A binder for this site on 5-hydroxyisourate hydrolase faces mixed chemistry: histidines and leucines on strands, bordered by loops that carry amides, charged side chains and exposed backbone. It must cover the nonpolar parts while finding partners for the polar groups it buries. The binder here is a nanobody of 120 residues. All structures and outcomes are computed, and none has been tested in the laboratory.

Target sequence: MKKTASLLMLTTLAFAPAAFSAPAGTLSVHILDQQTGMPPSDVTVTLEKQQQDKWTPIASGKTDHDGRIKSLYPEDQDMQPGVYKVAFKTADYFHGKKLDSFFPEIPVLFTVTRTNEKLHIPLLLSQYGYSTYKGS

Starting nanobody: DVQLVESGGGLVQAGGSLGLSCAASGTTYTFILMGWYRQAPGKQREMVATSLITGKLDYADSAKGRFTISRDNAKNTVYLQMNSLKPEDTAVYYCNYYYDSADEPGKNYWGQGTQVTVSS

Predicted starting complex, target first:
Amino acid sequence: MKKTASLLMLTTLAFAPAAFSAPAGTLSVHILDQQTGMPPSDVTVTLEKQQQDKWTPIASGKTDHDGRIKSLYPEDQDMQPGVYKVAFKTADYFHGKKLDSFFPEIPVLFTVTRTNEKLHIPLLLSQYGYSTYKGS
Amino acid sequence: DVQLVESGGGLVQAGGSLGLSCAASGTTYTFILMGWYRQAPGKQREMVATSLITGKLDYADSAKGRFTISRDNAKNTVYLQMNSLKPEDTAVYYCNYYYDSADEPGKNYWGQGTQVTVSS
Repeated sequence: MKKTASLLMLTTLAFAPAAFSAPAGTLSVHILDQQTGMPPSDVTVTLEKQQQDKWTPIASGKTDHDGRIKSLYPEDQDMQPGVYKVAFKTADYFHGKKLDSFFPEIPVLFTVTRTNEKLHIPLLLSQYGYSTYKGS
Repeated sequence: DVQLVESGGGLVQAGGSLGLSCAASGTTYTFILMGWYRQAPGKQREMVATSLITGKLDYADSAKGRFTISRDNAKNTVYLQMNSLKPEDTAVYYCNYYYDSADEPGKNYWGQGTQVTVSS
């Protein structure tokens, strides 16, 4: 009598999938190295929220091989209105290429006006300059 | 499929001028950045000029005052007017188009290149 335990294995797998839902991708970032025309990977980007004139850490991530962090805000939490700062830690990227970087990091402040507003913050990067804009 | 085609390269004497163009086909994207890069024999590819959709222009120091980038979004075309050409401008010139959105990862397209040769 072999375990109809096999039965229990099969029946347990008729389970309902975990019914967790999270806000998907409310904040994404991307970097393009304008000097090379290529996106840098493994660049650290941090996110902070302003609370009572201080910056509270929220998240940190590294860019993927396409230069992107698809979901920098934690997916299991609502992103509330307020003033936020992403900081692109770009100096190490240039130093790893044996190049100078004028900027030790590049902070971008932005305002969130609605809960879970979908936002994209791109960075067009050079050693001595950058551009950013509200992405779509 | 997005395809970029450069044109306008060729042989020119030092002090002369050339106009390059690059057109994109196979897409309805409005590109965030259109730019020109060049690669001389034995050297790494370098930026020459870039044009952001916002109207911001950037030039390499070697190009400032001699080269002018412009773009026509309706035609998905970028131009590079090169004046006062020098032998050190000899290179293959590539256009690069960049699109990025929250729903689509950064899309970075390169043309096949056009040769510019400046004789002394």

Residues are numbered sequentially along each chain, not by an antibody scheme. The starting design is the first running best.

## Trial 1: T50A

The binder's Thr50, in CDR2, hydrogen-bonds to target Gln34. What happens when alanine replaces it?

Prediction: Binding is essentially unchanged, and the edit is not kept. Ala50 only grazes Gln34. The lost bond may matter little because the binder's Asp58 and Tyr37 also hold that residue.

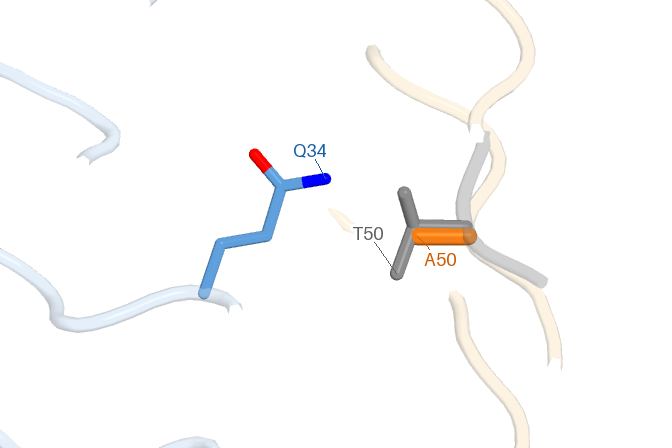
T50A beside target Gln34, with the old side chain gray, the new one orange and target residues blue. The close-ups each come from a single predicted structure, whose polar contacts are dashed; the discussion ignores those that don't recur across predictions.

## Trial 2: L52M

Binder Leu52, also in CDR2, rests against target Leu124. How does the more flexible methionine compare?

Prediction: The calculation has no clear preference, so leucine stays. Met52 keeps the Leu124 contact and reaches target Ser131 and Tyr133, but touching more surface brings no evident gain.

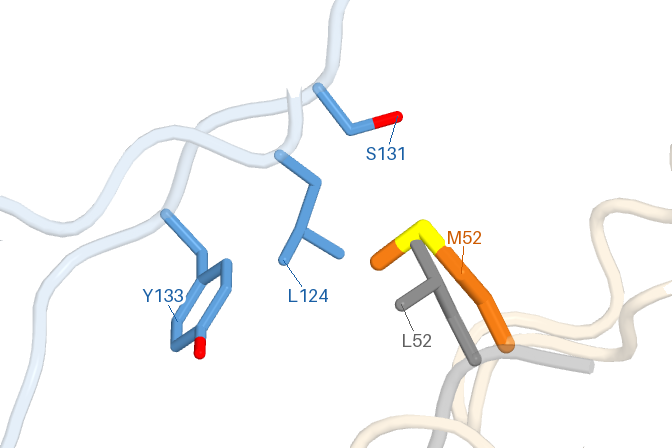
L52M with target Leu124, Ser131 and Tyr133.

## Trial 3: Y98A and A102D

In the binder's CDR3, Tyr98 hydrogen-bonds to target His30 and lies against Leu32 and Leu124. Binder Ala102 touches target His120, and its backbone bonds to Arg68 and Ser136. What follows from shrinking one and charging the other?

Prediction: Binding is reduced, and both edits are dropped. Ala98 barely reaches Leu32, while Asp102 trades alanine's contacts for a salt bridge to target Lys118. Binder Asp100 gains a bond to His30, apparently too little compensation. Either edit could be responsible.

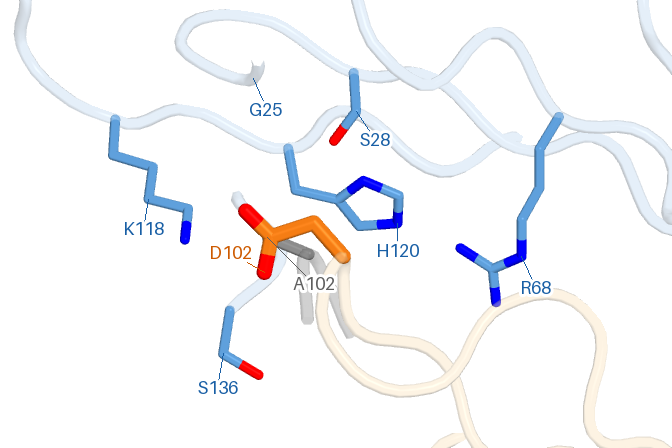
A102D with nearby target residues, including Arg68, Lys118, His120 and Ser136.

## Trial 4: D103N

Binder Asp103, in CDR3, forms a salt bridge with target Lys118. Does its charge matter?

Prediction: The neutral amide is expected to bind about as well, and aspartate is retained. Asn103 hydrogen-bonds to the same lysine, suggesting that the charge adds little.

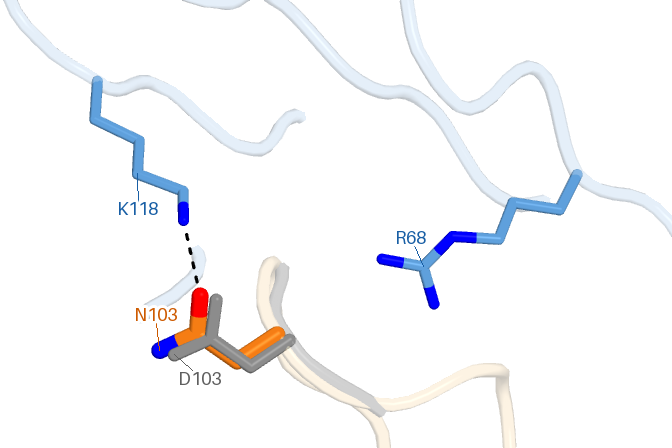
D103N with target Arg68 and Lys118.

## Trial 5: L52F and D58E

In the binder's CDR2, Leu52 contacts target Leu124 and Asp58 hydrogen-bonds to target Gln34. What if both grow?

Prediction: The pair is disfavored by the calculation and set aside. Phe52 touches Leu124 and Tyr133, and Glu58 keeps the Gln34 bond. Elsewhere, binder Lys56 gains a bond to target Ser131, but binder Leu33 loses Gln34. The extra bulk may disturb the fit, though neither edit is isolated.

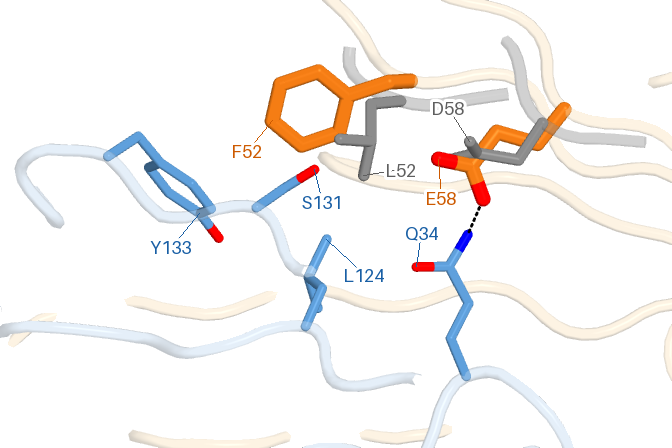
L52F and D58E with target Gln34, Leu124, Ser131 and Tyr133.

## Trial 6: E104K

Binder Glu104, in CDR3, bonds to target Arg68 through its backbone. What does reversing its charge do?

Prediction: Binding stays about level, and the edit is not adopted. Lys104 makes no lasting contact with the target, so neither the acid nor that backbone bond seems essential.

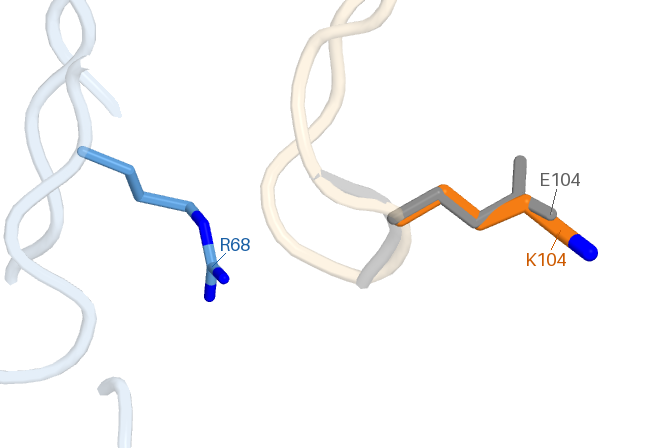
E104K near target Arg68.

## Trial 7: D103E and P105A

Binder Asp103 pairs with target Lys118, and nearby Pro105 brushes target Arg68. How do a longer acid and a less rigid CDR3 fare?

Prediction: There is no appreciable change, so the running best stands. Glu103 keeps the salt bridge, and Ala105 only skims target Asp66 and Arg68, leaving the interface much as before.

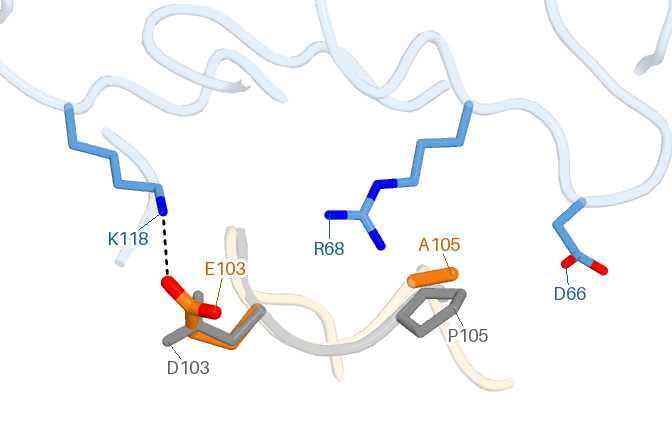
D103E and P105A with target Asp66, Arg68 and Lys118.

## Trial 8: D103E

What if the binder's Asp103, the partner of target Lys118, becomes glutamate with Pro105 left in place?

Prediction: Binding is again unchanged, and Asp103 remains. This time Glu103 forms no salt bridge and just brushes target Arg68, a further sign that the pairing with Lys118 is dispensable.

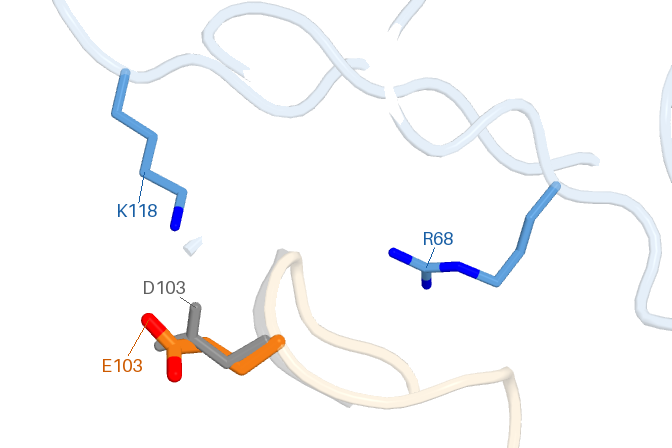
D103E with target Arg68 and Lys118.

## Trial 9: G106S

Binder Gly106, in CDR3, makes only glancing contact with target His30 and Arg68. What does a small polar side chain do here?

Prediction: Binding is improved, and this becomes the running best. Ser106 sits against His30 and hydrogen-bonds to it and to target Asp66, which its backbone also engages. The hydroxyl probably satisfies polar groups that glycine cannot reach, and serine may also steady the loop.

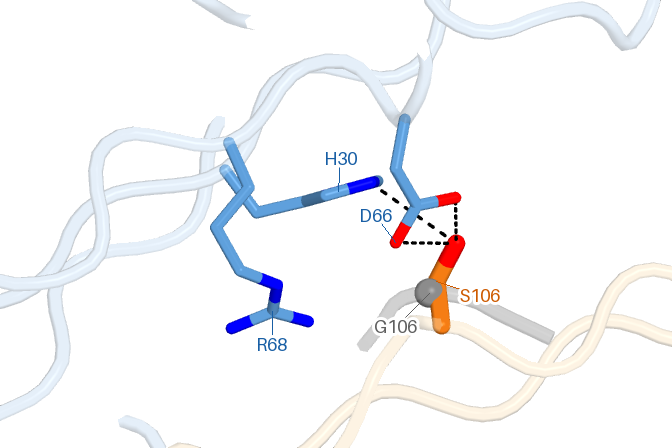
G106S with target His30, Asp66 and Arg68.

## Trial 10: D100Y

In the running best, CDR3's Asp100 lies against target His30 and His120, hydrogen-bonds to His120 and forms a salt bridge with Arg68. Can an aromatic ring take its place?

Prediction: The result is expected to be a much weaker binder and is discarded. Tyr100 touches both histidines and target Pro122, but the salt bridge and hydrogen bond are gone. This polar spot seems to need a compact acid more than added surface.

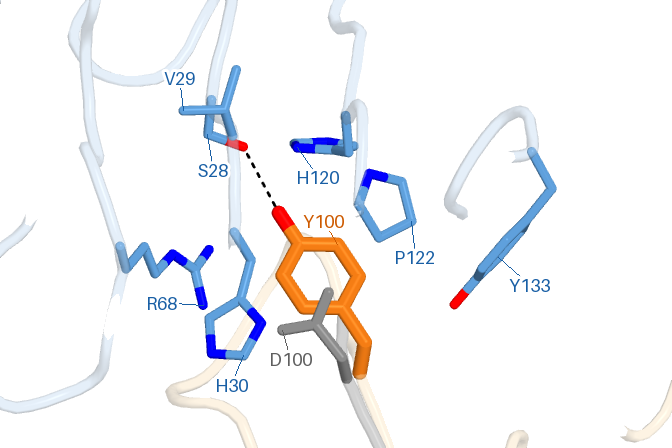
D100Y among target residues including His30, Arg68, His120 and Pro122.

## Trial 11: L52Y

Binder Leu52 still leans on target Leu124. How does a ring with a hydroxyl suit this position?

Prediction: Binding is reduced, so Leu52 stays. Tyr52 retains Leu124 and bonds to target Gln34, while binder Leu33 gains Leu124 and binder Lys56 gains Ser131. However, the binder's Thr50, Tyr98 and Trp110 lose contacts with Gln34, Leu124 and Met38 respectively. As may happen with phenylalanine, the ring seems to shift the surrounding fit.

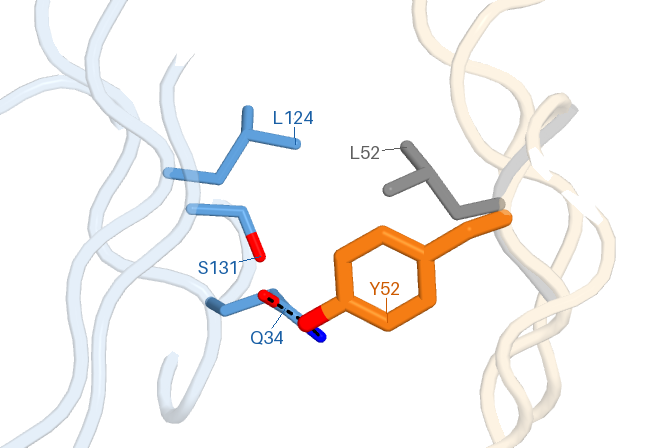
L52Y with target Gln34, Leu124 and Ser131.

## Trial 12: F31Y and A102M

Binder Phe31, in CDR1, has no consistent target contact. Binder Ala102 touches target His120 and shares a backbone bond with Ser136. What comes of adding a hydroxyl to one and lengthening the other?

Prediction: The calculation favors the pair, and both edits enter the running best. Tyr31 remains out of contact. Met102 keeps the backbone bond and spreads across target Lys118, Leu119, His120 and Ser136. That packing is a plausible explanation, but the edits are not tested separately.

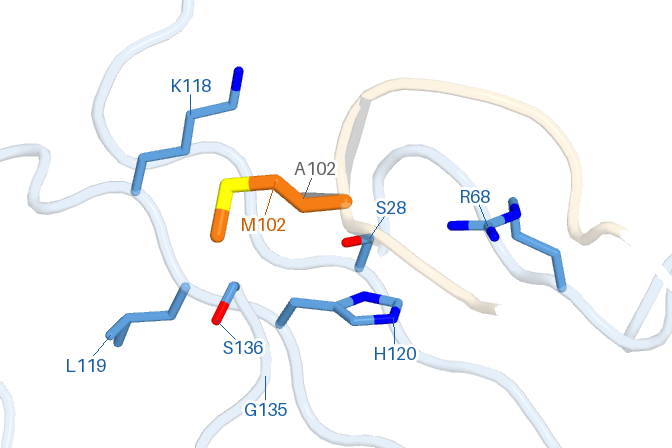
A102M with target residues including Lys118, Leu119, His120 and Ser136.

## Trial 13: Y98H

Binder Tyr98 hydrogen-bonds to target His30 and presses against it, Leu32 and Leu124. What does a smaller polar ring do?

Prediction: Binding is greatly improved, giving a new running best. His98 preserves the His30 bond and contacts target Leu32 and Pro39. The binder's Ile32 now reaches Leu124, its Leu33 reaches Leu32, and its Leu52 reaches Gln34. The smaller ring likely lets CDR1 and CDR2 settle closer while keeping a polar link that alanine cannot offer.

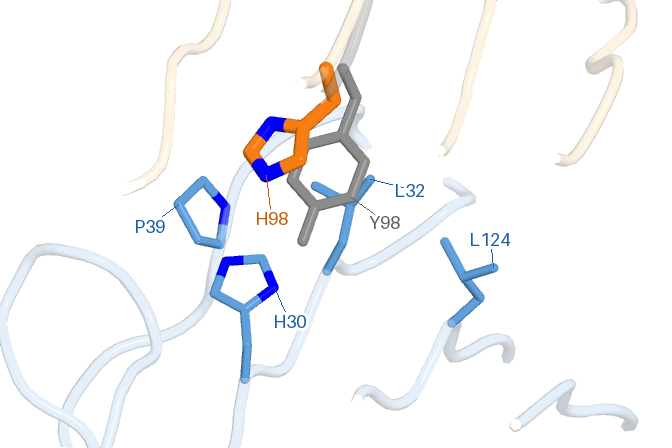
Y98H with target His30, Leu32, Pro39 and Leu124.

## Trial 14: Y31F and M102R

Binder Tyr31 sits clear of the target, while Met102 lies along target Lys118, Leu119, His120 and Ser136. What if phenylalanine returns and methionine becomes arginine?

Prediction: The pair is strongly disfavored, and neither edit is kept. Phe31 also sits clear. Arg102 bonds to the backbone of target Gly25 but loses Leu119 and brings positive charge close to Lys118. The contacts just gained by binder Ile32, Leu33 and Leu52 also vanish. Charge repulsion is a likely cause, though an effect of position 31 cannot be excluded.

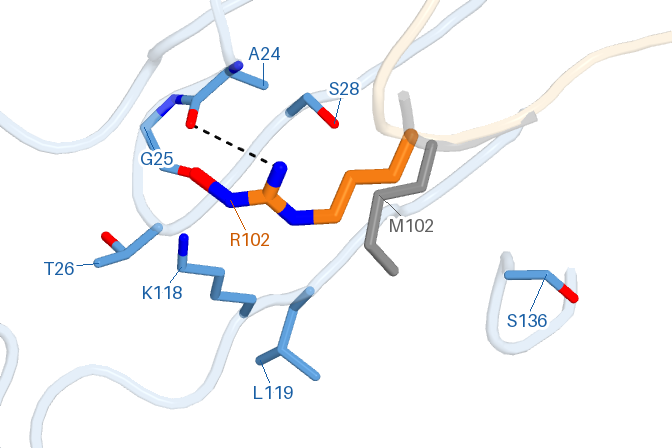
M102R with target residues including Gly25, Lys118, Leu119 and Ser136.

## Trial 15: S101Y

Binder Ser101, in CDR3, bonds to target Arg68 through its backbone. How does a large side chain fare here?

Prediction: Binding is sharply reduced, and serine stays. Tyr101 keeps the backbone bond and touches target Ser136, while binder Met102 gains a backbone bond to Arg68 and loses Leu119. The ring may displace the loop, but these modest changes do not fully explain so large a drop.

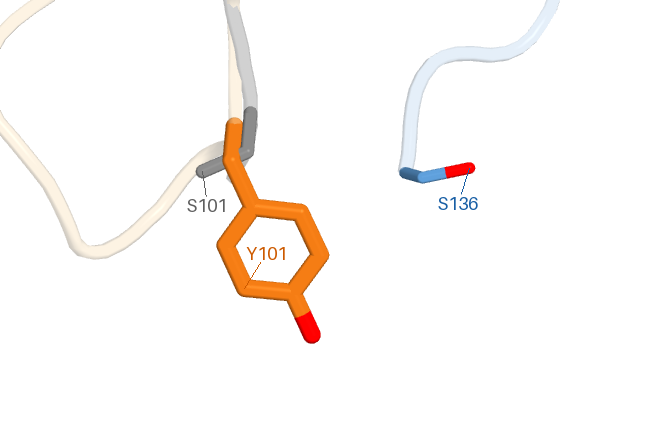
S101Y beside target Ser136.

## The resulting design

The best design overall comes from trial 13 and carries F31Y, Y98H, A102M and G106S. It is predicted to bind far better than the starting nanobody, with a confidently modelled interface.

Final nanobody: DVQLVESGGGLVQAGGSLGLSCAASGTTYTYILMGWYRQAPGKQREMVATSLITGKLDYADSAKGRFTISRDNAKNTVYLQMNSLKPEDTAVYYCNYHYDSMDEPSKNYWGQGTQVTVSS

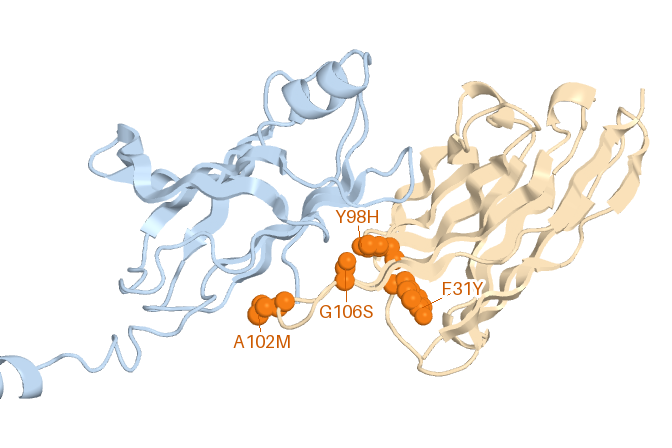
The final complex, with the target pale blue, the binder pale orange and side chains that differ from the start as orange spheres.

## What this target wants

The predictions favor a closely fitted CDR3. That means histidine at binder position 98 against target His30 and Leu32, a compact acid at 100 for Arg68 and His120, and serine at 106 for Asp66. They also favor a small residue at 101 and, with Tyr31 alongside, an uncharged methionine at 102 beside Lys118 and Leu119.

On the other side of the modelled interface, binder Ile32, Leu33 and Leu52 cover target Leu32, Leu124 and Tyr133, with leucine or methionine suiting position 52. Binder Tyr37, Thr50 and Asp58 hydrogen-bond to target Gln34, while framework Met47 and Trp110 rest on the adjoining loop. Binder positions 50, 103, 104 and 105 tolerate the substitutions tried.

The calculations argue against aromatic rings at binder positions 52, 100 and 101 and, less certainly, against alanine at 98 or either charge at 102. Added contacts appear to help only when the existing fit survives.